The site on this SnoaL-like protein posed a mixed chemical problem: hydrophobic side chains lay among acids, arginines and exposed loop backbone. An antibody had to cover the nonpolar surface while giving the polar groups partners. Each effect below was judged from a computed structure and its predicted interface, with nothing measured in a laboratory.

Target: MSTARTVTLEELTRALRDAWDADTCAPEDRPAWSPQNPARGQCITTVLVVHDFLGGELVRGEVHVGGQQVDYHWWNRLADGTEIDLTREQFGADELVTGRQMVERPTGPHRVEREYERLSTRVLDRLDAADDPKTR

Starting antibody Fv: VH: EVQLLESGGGLVQPGGSLRLTCATSGFTISSYDMSWVRQAPGKGLEWVSSYDSVDGETYYADSVKGRFTISRDNSKSTLSLHMNSLRAEDSALYFCAKSGDPKLHGGAITSWGQGTLVTVSS VL: DIQMTQSPSTLSASVGDRVTITCRASQSIFFYLAWYQQKPGKAPKLLIYTNTSLESGVPSRFSGSGSGTEFTLTISSLQPDDFATYYCQHDDGERLTFGQGTKVEIK

The predicted pose of the binder on its target:
Amino acid sequence: MSTARTVTLEELTRALRDAWDADTCAPEDRPAWSPQNPARGQCITTVLVVHDFLGGELVRGEVHVGGQQVDYHWWNRLADGTEIDLTREQFGADELVTGRQMVERPTGPHRVEREYERLSTRVLDRLDAADDPKTR
Amino acid sequence: EVQLLESGGGLVQPGGSLRLTCATSGFTISSYDMSWVRQAPGKGLEWVSSYDSVDGETYYADSVKGRFTISRDNSKSTLSLHMNSLRAEDSALYFCAKSGDPKLHGGAITSWGQGTLVTVSS
Amino acid sequence: DIQMTQSPSTLSASVGDRVTITCRASQSIFFYLAWYQQKPGKAPKLLIYTNTSLESGVPSRFSGSGSGTEFTLTISSLQPDDFATYYCQHDDGERLTFGQGTKVEIK
């Protein structure tokens, strides 16, 4: 395994999109997940994987439908101030994202640990496969 | 209106058994995590057991594992706690607890019953 | 296994005081932290969920803050109805863990 190579945002994004499945989203979002909207329910597990590679901060907002909060949304803010929201496409026109709160990444267990670990493993496997001279 | 009504408490000898029941109304019991939380007289809150709404997994505090069994009956809208091999330290007021919306409340308990008292005494 | 430690255990205060209660986690935790109020002979009542969100019907003088291992419940101006015991609680996806409680008493 080579440890000298830095993963680009482009490479990470492609690996994430290819890895998203019903079992990598938050458990409560699993029934709504489909291949036609692969980002649905993926925001919290995706921001943890992005944070593993690129660091920075986790950002939490609110999702509103018809003036009522129905969910939260998560994205990343990198050290240089760039914000990355790889799962924003999950939302339809009636789902409005508002607000922002910086949240510290935990070191202990959390509610989406298993889904995050699945996503992380799949992303690493895909990045390793893309790096293999034999499969290029 | 969400209502949780516990029953089945009482006085029992050490080593005995009890079955607690929580009758629920005003929500679909299978849509929310359900828990038992106990409080000994003059003491704090102690989580006992949970029934996960998504995958049906059950979880137990180490102090009750192997002795207590949580179960849910969706058709009757009831949560139960079977308690075996009871000890003096199990004496407490037992609350039935409903967690909130999985998307919004993050595991927080939004509704509590009034509790049923279990006393384990010789 | 995450331990939640509250401080102080008991706090004496007067109506109008700003009250601060601290909950410390043994490890850095996410935002899955709740605060409850309990009066003698009553079931607990949810005040704050997901660290900073106010439960419906709870007065705006209650607020939650903090991150990592240190979390705070603040009552901006204590009212007679607020003399009670307060608990923090964390949910790690499997276990619920309560703090030991903080009793707020009249001075």

Numbering runs sequentially along each chain, and antibody residues are marked heavy or light. Initially, heavy CDR-H3 reached target Glu28, Asp29 and the strand from Gln69 to Tyr72. Light CDR-L1 covered target Trp74 and the loop around Pro106, while light Asp91 paired with target Arg111.

## Candidate 1: heavy G106P, light D92G

Heavy Gly106 had grazed target Arg111, and light Asp92 had rested against target Pro109. Predicted affinity after these substitutions was about unchanged, so the parent sequence, the best design so far, was kept. Heavy Pro106 met target Arg111, and light Gly92 formed a backbone hydrogen bond with target His110. Lost packing at light Ser28 and heavy Lys103 may have offset these gains.

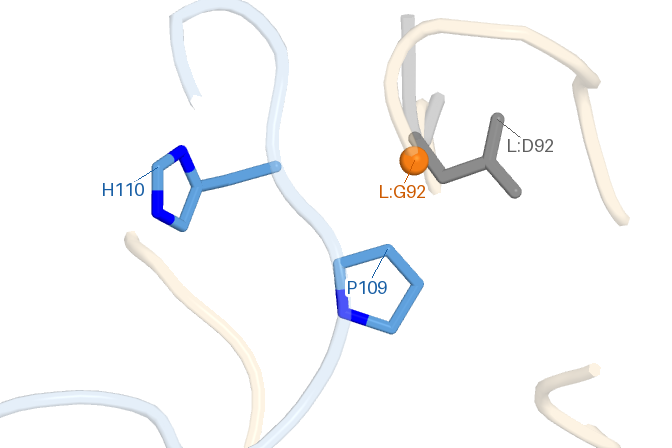
Light D92G is shown by target Pro109 and His110, with the old residue gray, the new orange and the target blue. Each close-up shows one of several predicted models, with close polar atoms joined by dashes; the text follows the consensus of the predictions, so the two can differ.

## Candidate 2: heavy L104A, light I29V

Heavy Leu104 had lain along target Gln69, Val70 and Asp71, its backbone hydrogen-bonded to target Tyr72; light Ile29 had skimmed target Pro106. The pair weakened modelled binding and was dropped. Light Val29 kept its marginal contact, but heavy Ala104 scarcely reached the strand, suggesting that a methyl group was too short there.

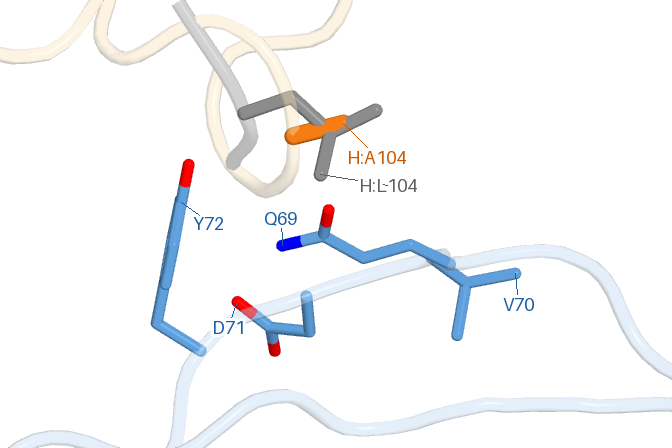
Heavy L104A is shown with target Gln69, Val70, Asp71 and Tyr72.

## Candidate 3: light S28R/Y49F

Light Ser28 had made backbone hydrogen bonds with target Thr107 and Gly108, while light Tyr49, in the framework, had brushed target Tyr72. The substitutions were predicted to favor complex formation, and both entered the parent sequence. Light Arg28 kept those bonds, reached target Glu104 and hydrogen-bonded to the backbone of target Arg105. Light Phe49 stayed peripheral. Arginine's reach may have helped, although neither change was tested alone.

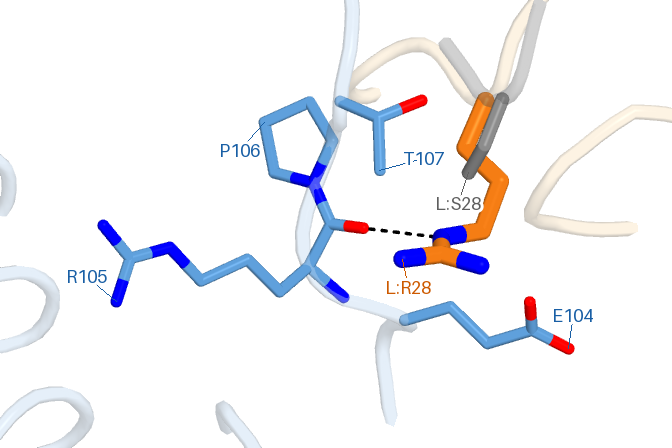
Light S28R is shown beside target Glu104 through Thr107.

## Candidate 4: light F30Y/G93E

Light Phe30 had nestled among target Ile44, Leu48, Leu58, Trp74, Pro106 and His110; light Gly93 had just reached target Arg111. Predicted affinity was greatly reduced, and the parent sequence stood. No reliable pose emerged, so contacts could not explain the loss. Burying a hydroxyl among nonpolar groups, or adding an acid near target Glu28, might have been costly.

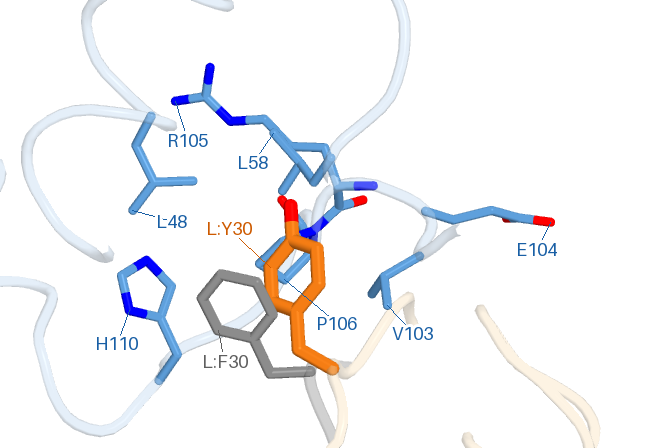
Light F30Y is overlaid on the parent's pose near target Leu48, Leu58, Val103, Pro106 and His110.

## Candidate 5: heavy D55E, light Y32H/L96R

Heavy Asp55 and light Leu96 had lacked steady target contacts, while light Tyr32 had leaned on target Arg111. These substitutions strengthened computed binding, and all were carried forward. Heavy Glu55 formed a salt bridge with target Arg30, plausibly because glutamate reaches one methylene farther. Light His32 stayed against target Arg111, and light Arg96 found no steady partner. New salt bridges from heavy Asp33 to target Arg111 and heavy Glu57 to target Arg114 also suggested better charge pairing.

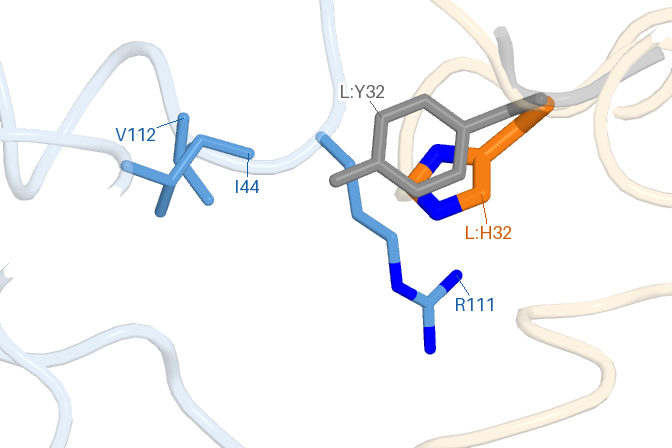
Light Y32H is shown with target Ile44, Arg111 and Val112.

## Candidate 6: light I29L/F30I/F31H

Light Ile29 had been marginal, light Phe30 had spanned the hydrophobic patch, and light Phe31 had touched target Ile44 and Trp74. In the prediction, the set disfavored complex formation and was discarded. Light Leu29 remained marginal, and light Ile30 lost target Leu48, Leu58, Val103 and His110. Light His31 hydrogen-bonded to target Arg60 and met Tyr72 and Trp74, perhaps too little to repay the thinner hydrophobic cover.

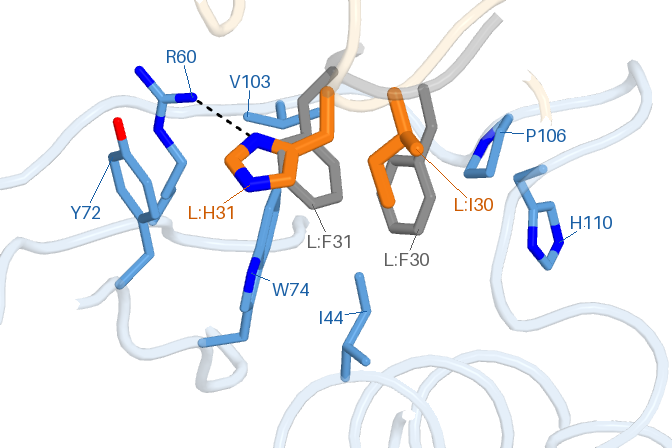
Light F30I/F31H is shown amid target Ile44, Arg60, Tyr72, Trp74 and Pro106.

## Candidate 7: heavy Y59R, light R28P/T52S

Heavy Tyr59 had grazed target Arg114, light Arg28 had held the target loop from Glu104 to Gly108, and light Thr52 had hydrogen-bonded to target Arg60. Expected affinity was reduced, leaving the parent sequence in place. Light Pro28 kept only packing against target Thr107, light Ser52 lost the hydrogen bond, and heavy Arg59 approached target Arg111. Charge repulsion and proline's missing backbone NH could both have contributed.

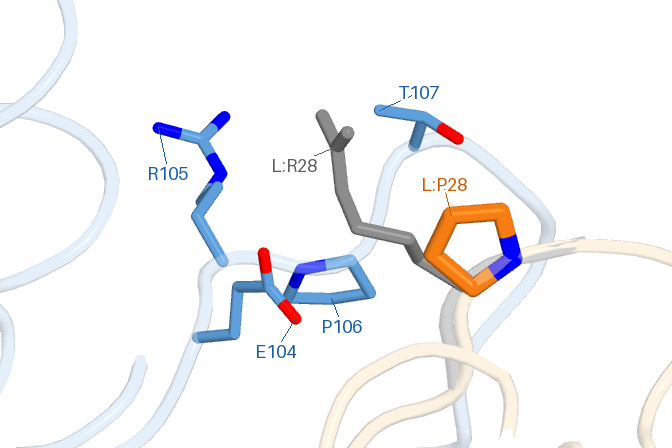
Light R28P is shown beside target Glu104 through Thr107.

## Candidate 8: heavy E55D, light R28S/H32Y

These substitutions restored starting residues where heavy Glu55 had paired with target Arg30, light Arg28 had bonded to the target loop, and light His32 had touched target Arg111. They weakened predicted binding and were not kept. Light Tyr32 still met target Arg111, but heavy Asp55 lost the salt bridge and light Ser28 lost target Glu104 and Arg105. Heavy Glu57 also parted from target Arg114. Side-chain reach again seemed to matter.

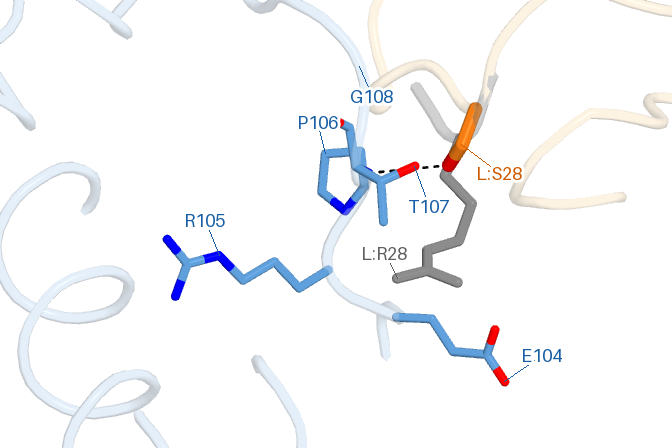
Light R28S is shown along target Glu104 through Gly108.

## Candidate 9: light F49V/G93P

Light Phe49 had made only glancing contact with target Tyr72, as had light Gly93 with target Arg111. The pair was predicted to disfavor complex formation strongly and was dropped. Light Val49 lost contact, and light Pro93 pressed against target Arg111. Heavy Asp33 lost its salt bridge, and heavy Pro102 and Lys103 left target Glu28. A stiffer loop or a smaller framework residue may have shifted the neighboring heavy chain.

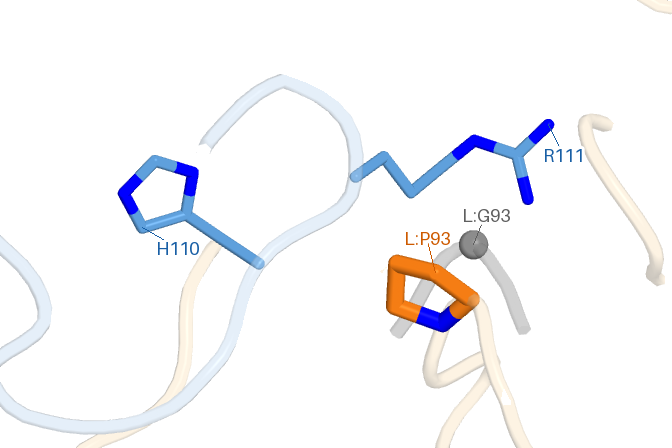
Light G93P is shown with target His110 and Arg111.

## Candidate 10: heavy E57R, light T50H/D92M

Heavy Glu57 had paired with target Arg114, light Thr50 had hydrogen-bonded to target Arg60 and Tyr72, and light Asp92 had contacted target Pro109 and Arg111. Computed affinity was sharply reduced, so the parent sequence remained. The antibody could not be placed with confidence, leaving the cause uncertain. Reversing a charge opposite arginine and crowding a threonine's position were both plausible liabilities.

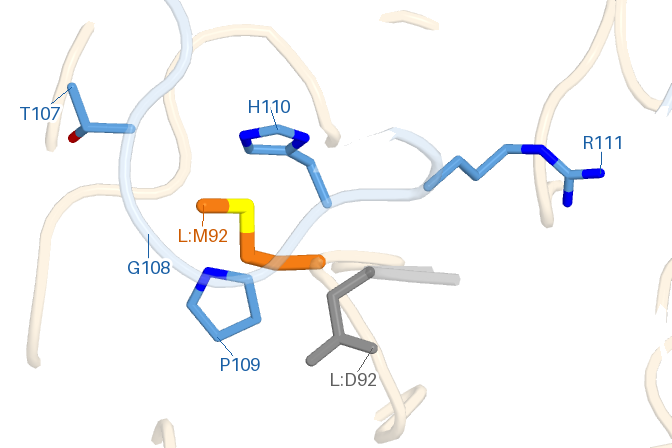
Light D92M is shown beside target Thr107 through Arg111.

## Candidate 11: light H32D/S53Y

Light His32 had rested on target Arg111, while light Ser53 had hardly reached target Arg60 and Tyr72. The substitutions strengthened modelled binding and joined the parent sequence. Light Asp32 formed a salt bridge with target Arg111, as heavy Asp33 and light Asp91 lost theirs. Light Tyr53 covered target Arg60, Glu62 and Tyr72 and hydrogen-bonded to that glutamate, although light Thr52 lost its bond. The new contacts apparently outweighed those surrendered.

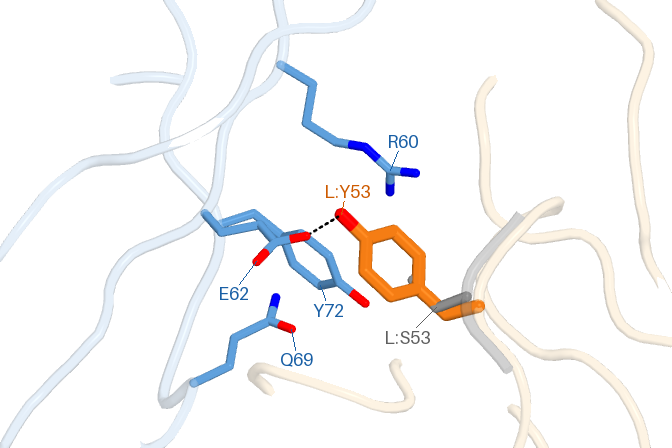
Light S53Y is shown with target Arg60, Glu62, Gln69 and Tyr72.

## Candidate 12: heavy V54L, light F49V/G93H

Heavy Val54 had touched target Pro27, while light Phe49 and Gly93 had skirted target Tyr72 and Arg111, respectively. As modelled, the set disfavored complex formation and was discarded. Heavy Leu54 added target Glu28 and Pro31, light His93 met target Arg111, and light Val49 had no steady contact. Losing the light Asp32 salt bridge and the light Tyr53 hydrogen bond may have cost more than the added packing returned.

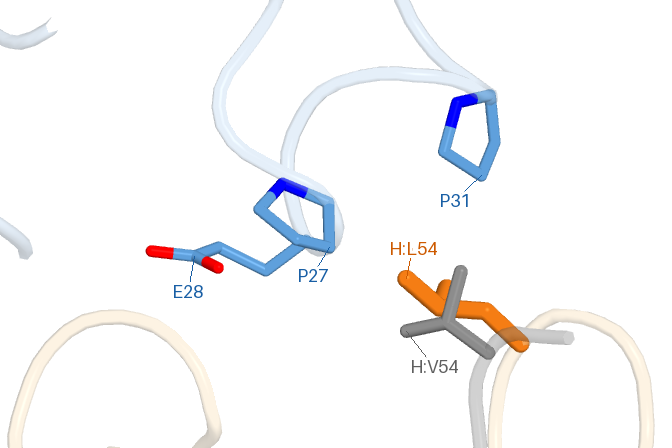
Heavy V54L is shown with target Pro27, Glu28 and Pro31.

## Candidate 13: heavy L104F, light R28S

Heavy Leu104 had lined target Gln69 through Asp71, and light Arg28 had engaged target Arg105 through Gly108. Predicted affinity was reduced, and the parent sequence was retained. Heavy Phe104 lay against target Gln69 and Tyr72 but left Val70 and Asp71, while light Ser28 lost the bond to target Arg105. A poorly fitting ring, serine's short reach or both could have been responsible.

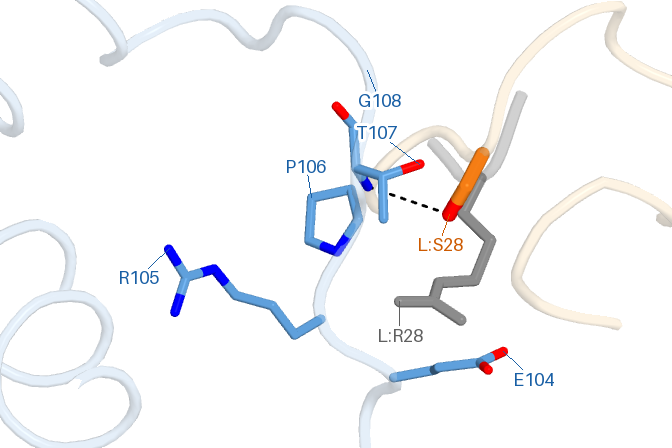
Light R28S is shown next to target Glu104 through Gly108.

## Candidate 14: light F30L/F31L/G93R

Light Phe30 had filled the hydrophobic patch, light Phe31 had contacted target Arg60, Trp74, Gln101 and Val103, and light Gly93 had brushed target Arg111. Together the substitutions strengthened predicted binding and were adopted. Light Leu30 kept only target Trp74, Pro106 and His110, and light Leu31 only target Arg60. Light Arg93 met target Pro27, formed a salt bridge with target Glu28 and hydrogen-bonded to the backbone of target Arg111, despite their like charges. Light Arg28 paired with target Glu104, and light Asp91 replaced light Asp32 in the bridge to target Arg111. Polar gains may have outweighed the reduced packing.

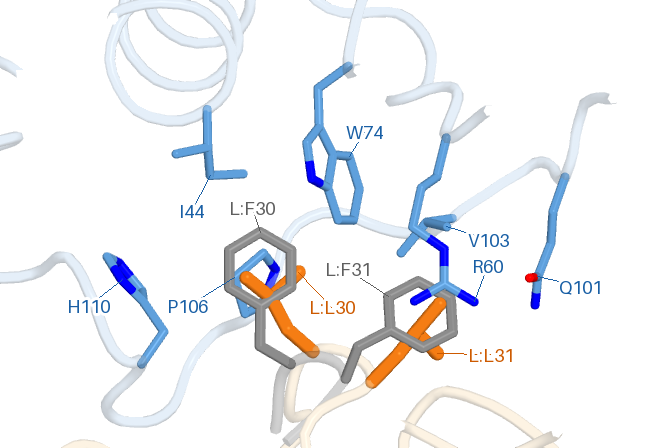
Light F30L/F31L is shown among target Arg60, Trp74, Val103, Pro106 and His110.

## The resulting design

Candidate 14 was the best overall, with a confidently modelled interface and far better predicted binding than the start. It carried heavy D55E and light S28R/F30L/F31L/Y32D/Y49F/S53Y/G93R/L96R.

Final antibody Fv: VH: EVQLLESGGGLVQPGGSLRLTCATSGFTISSYDMSWVRQAPGKGLEWVSSYDSVEGETYYADSVKGRFTISRDNSKSTLSLHMNSLRAEDSALYFCAKSGDPKLHGGAITSWGQGTLVTVSS VL: DIQMTQSPSTLSASVGDRVTITCRASQRILLDLAWYQQKPGKAPKLLIFTNTYLESGVPSRFSGSGSGTEFTLTISSLQPDDFATYYCQHDDRERRTFGQGTKVEIK

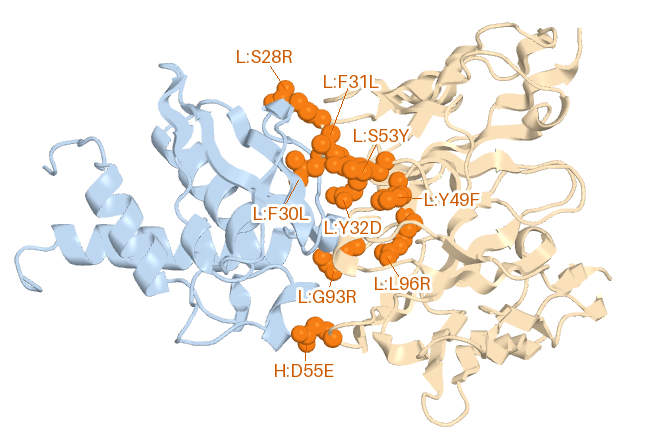
The final complex is shown with the target pale blue, the antibody pale orange and side chains differing from the start as orange spheres.

## What the predictions favored

Because substitutions came in groups, each preference was an inference. The predictions favored long, charged side chains: glutamates at heavy 55 and 57 for target Arg30 and Arg114, and arginines at light 28 and 93 for target Glu104, Glu28 and nearby backbone. Aspartates at light 32 and 91 suited target Arg111, though they traded one salt bridge between them.

Along the target strands, the favored residues were leucine at heavy 104, threonine at light 50 and tyrosine at light 53. Light 30 and 31 suited nonpolar side chains, with leucines sufficing alongside light Arg93.

The choices to avoid, seen only in candidates predicted to bind less well, were proline at light 28 or 93, tyrosine or isoleucine at light 30, valine at light 49, glutamate or histidine at light 93, alanine or phenylalanine at heavy 104, and arginine at heavy 57 or 59, facing the target's own arginines.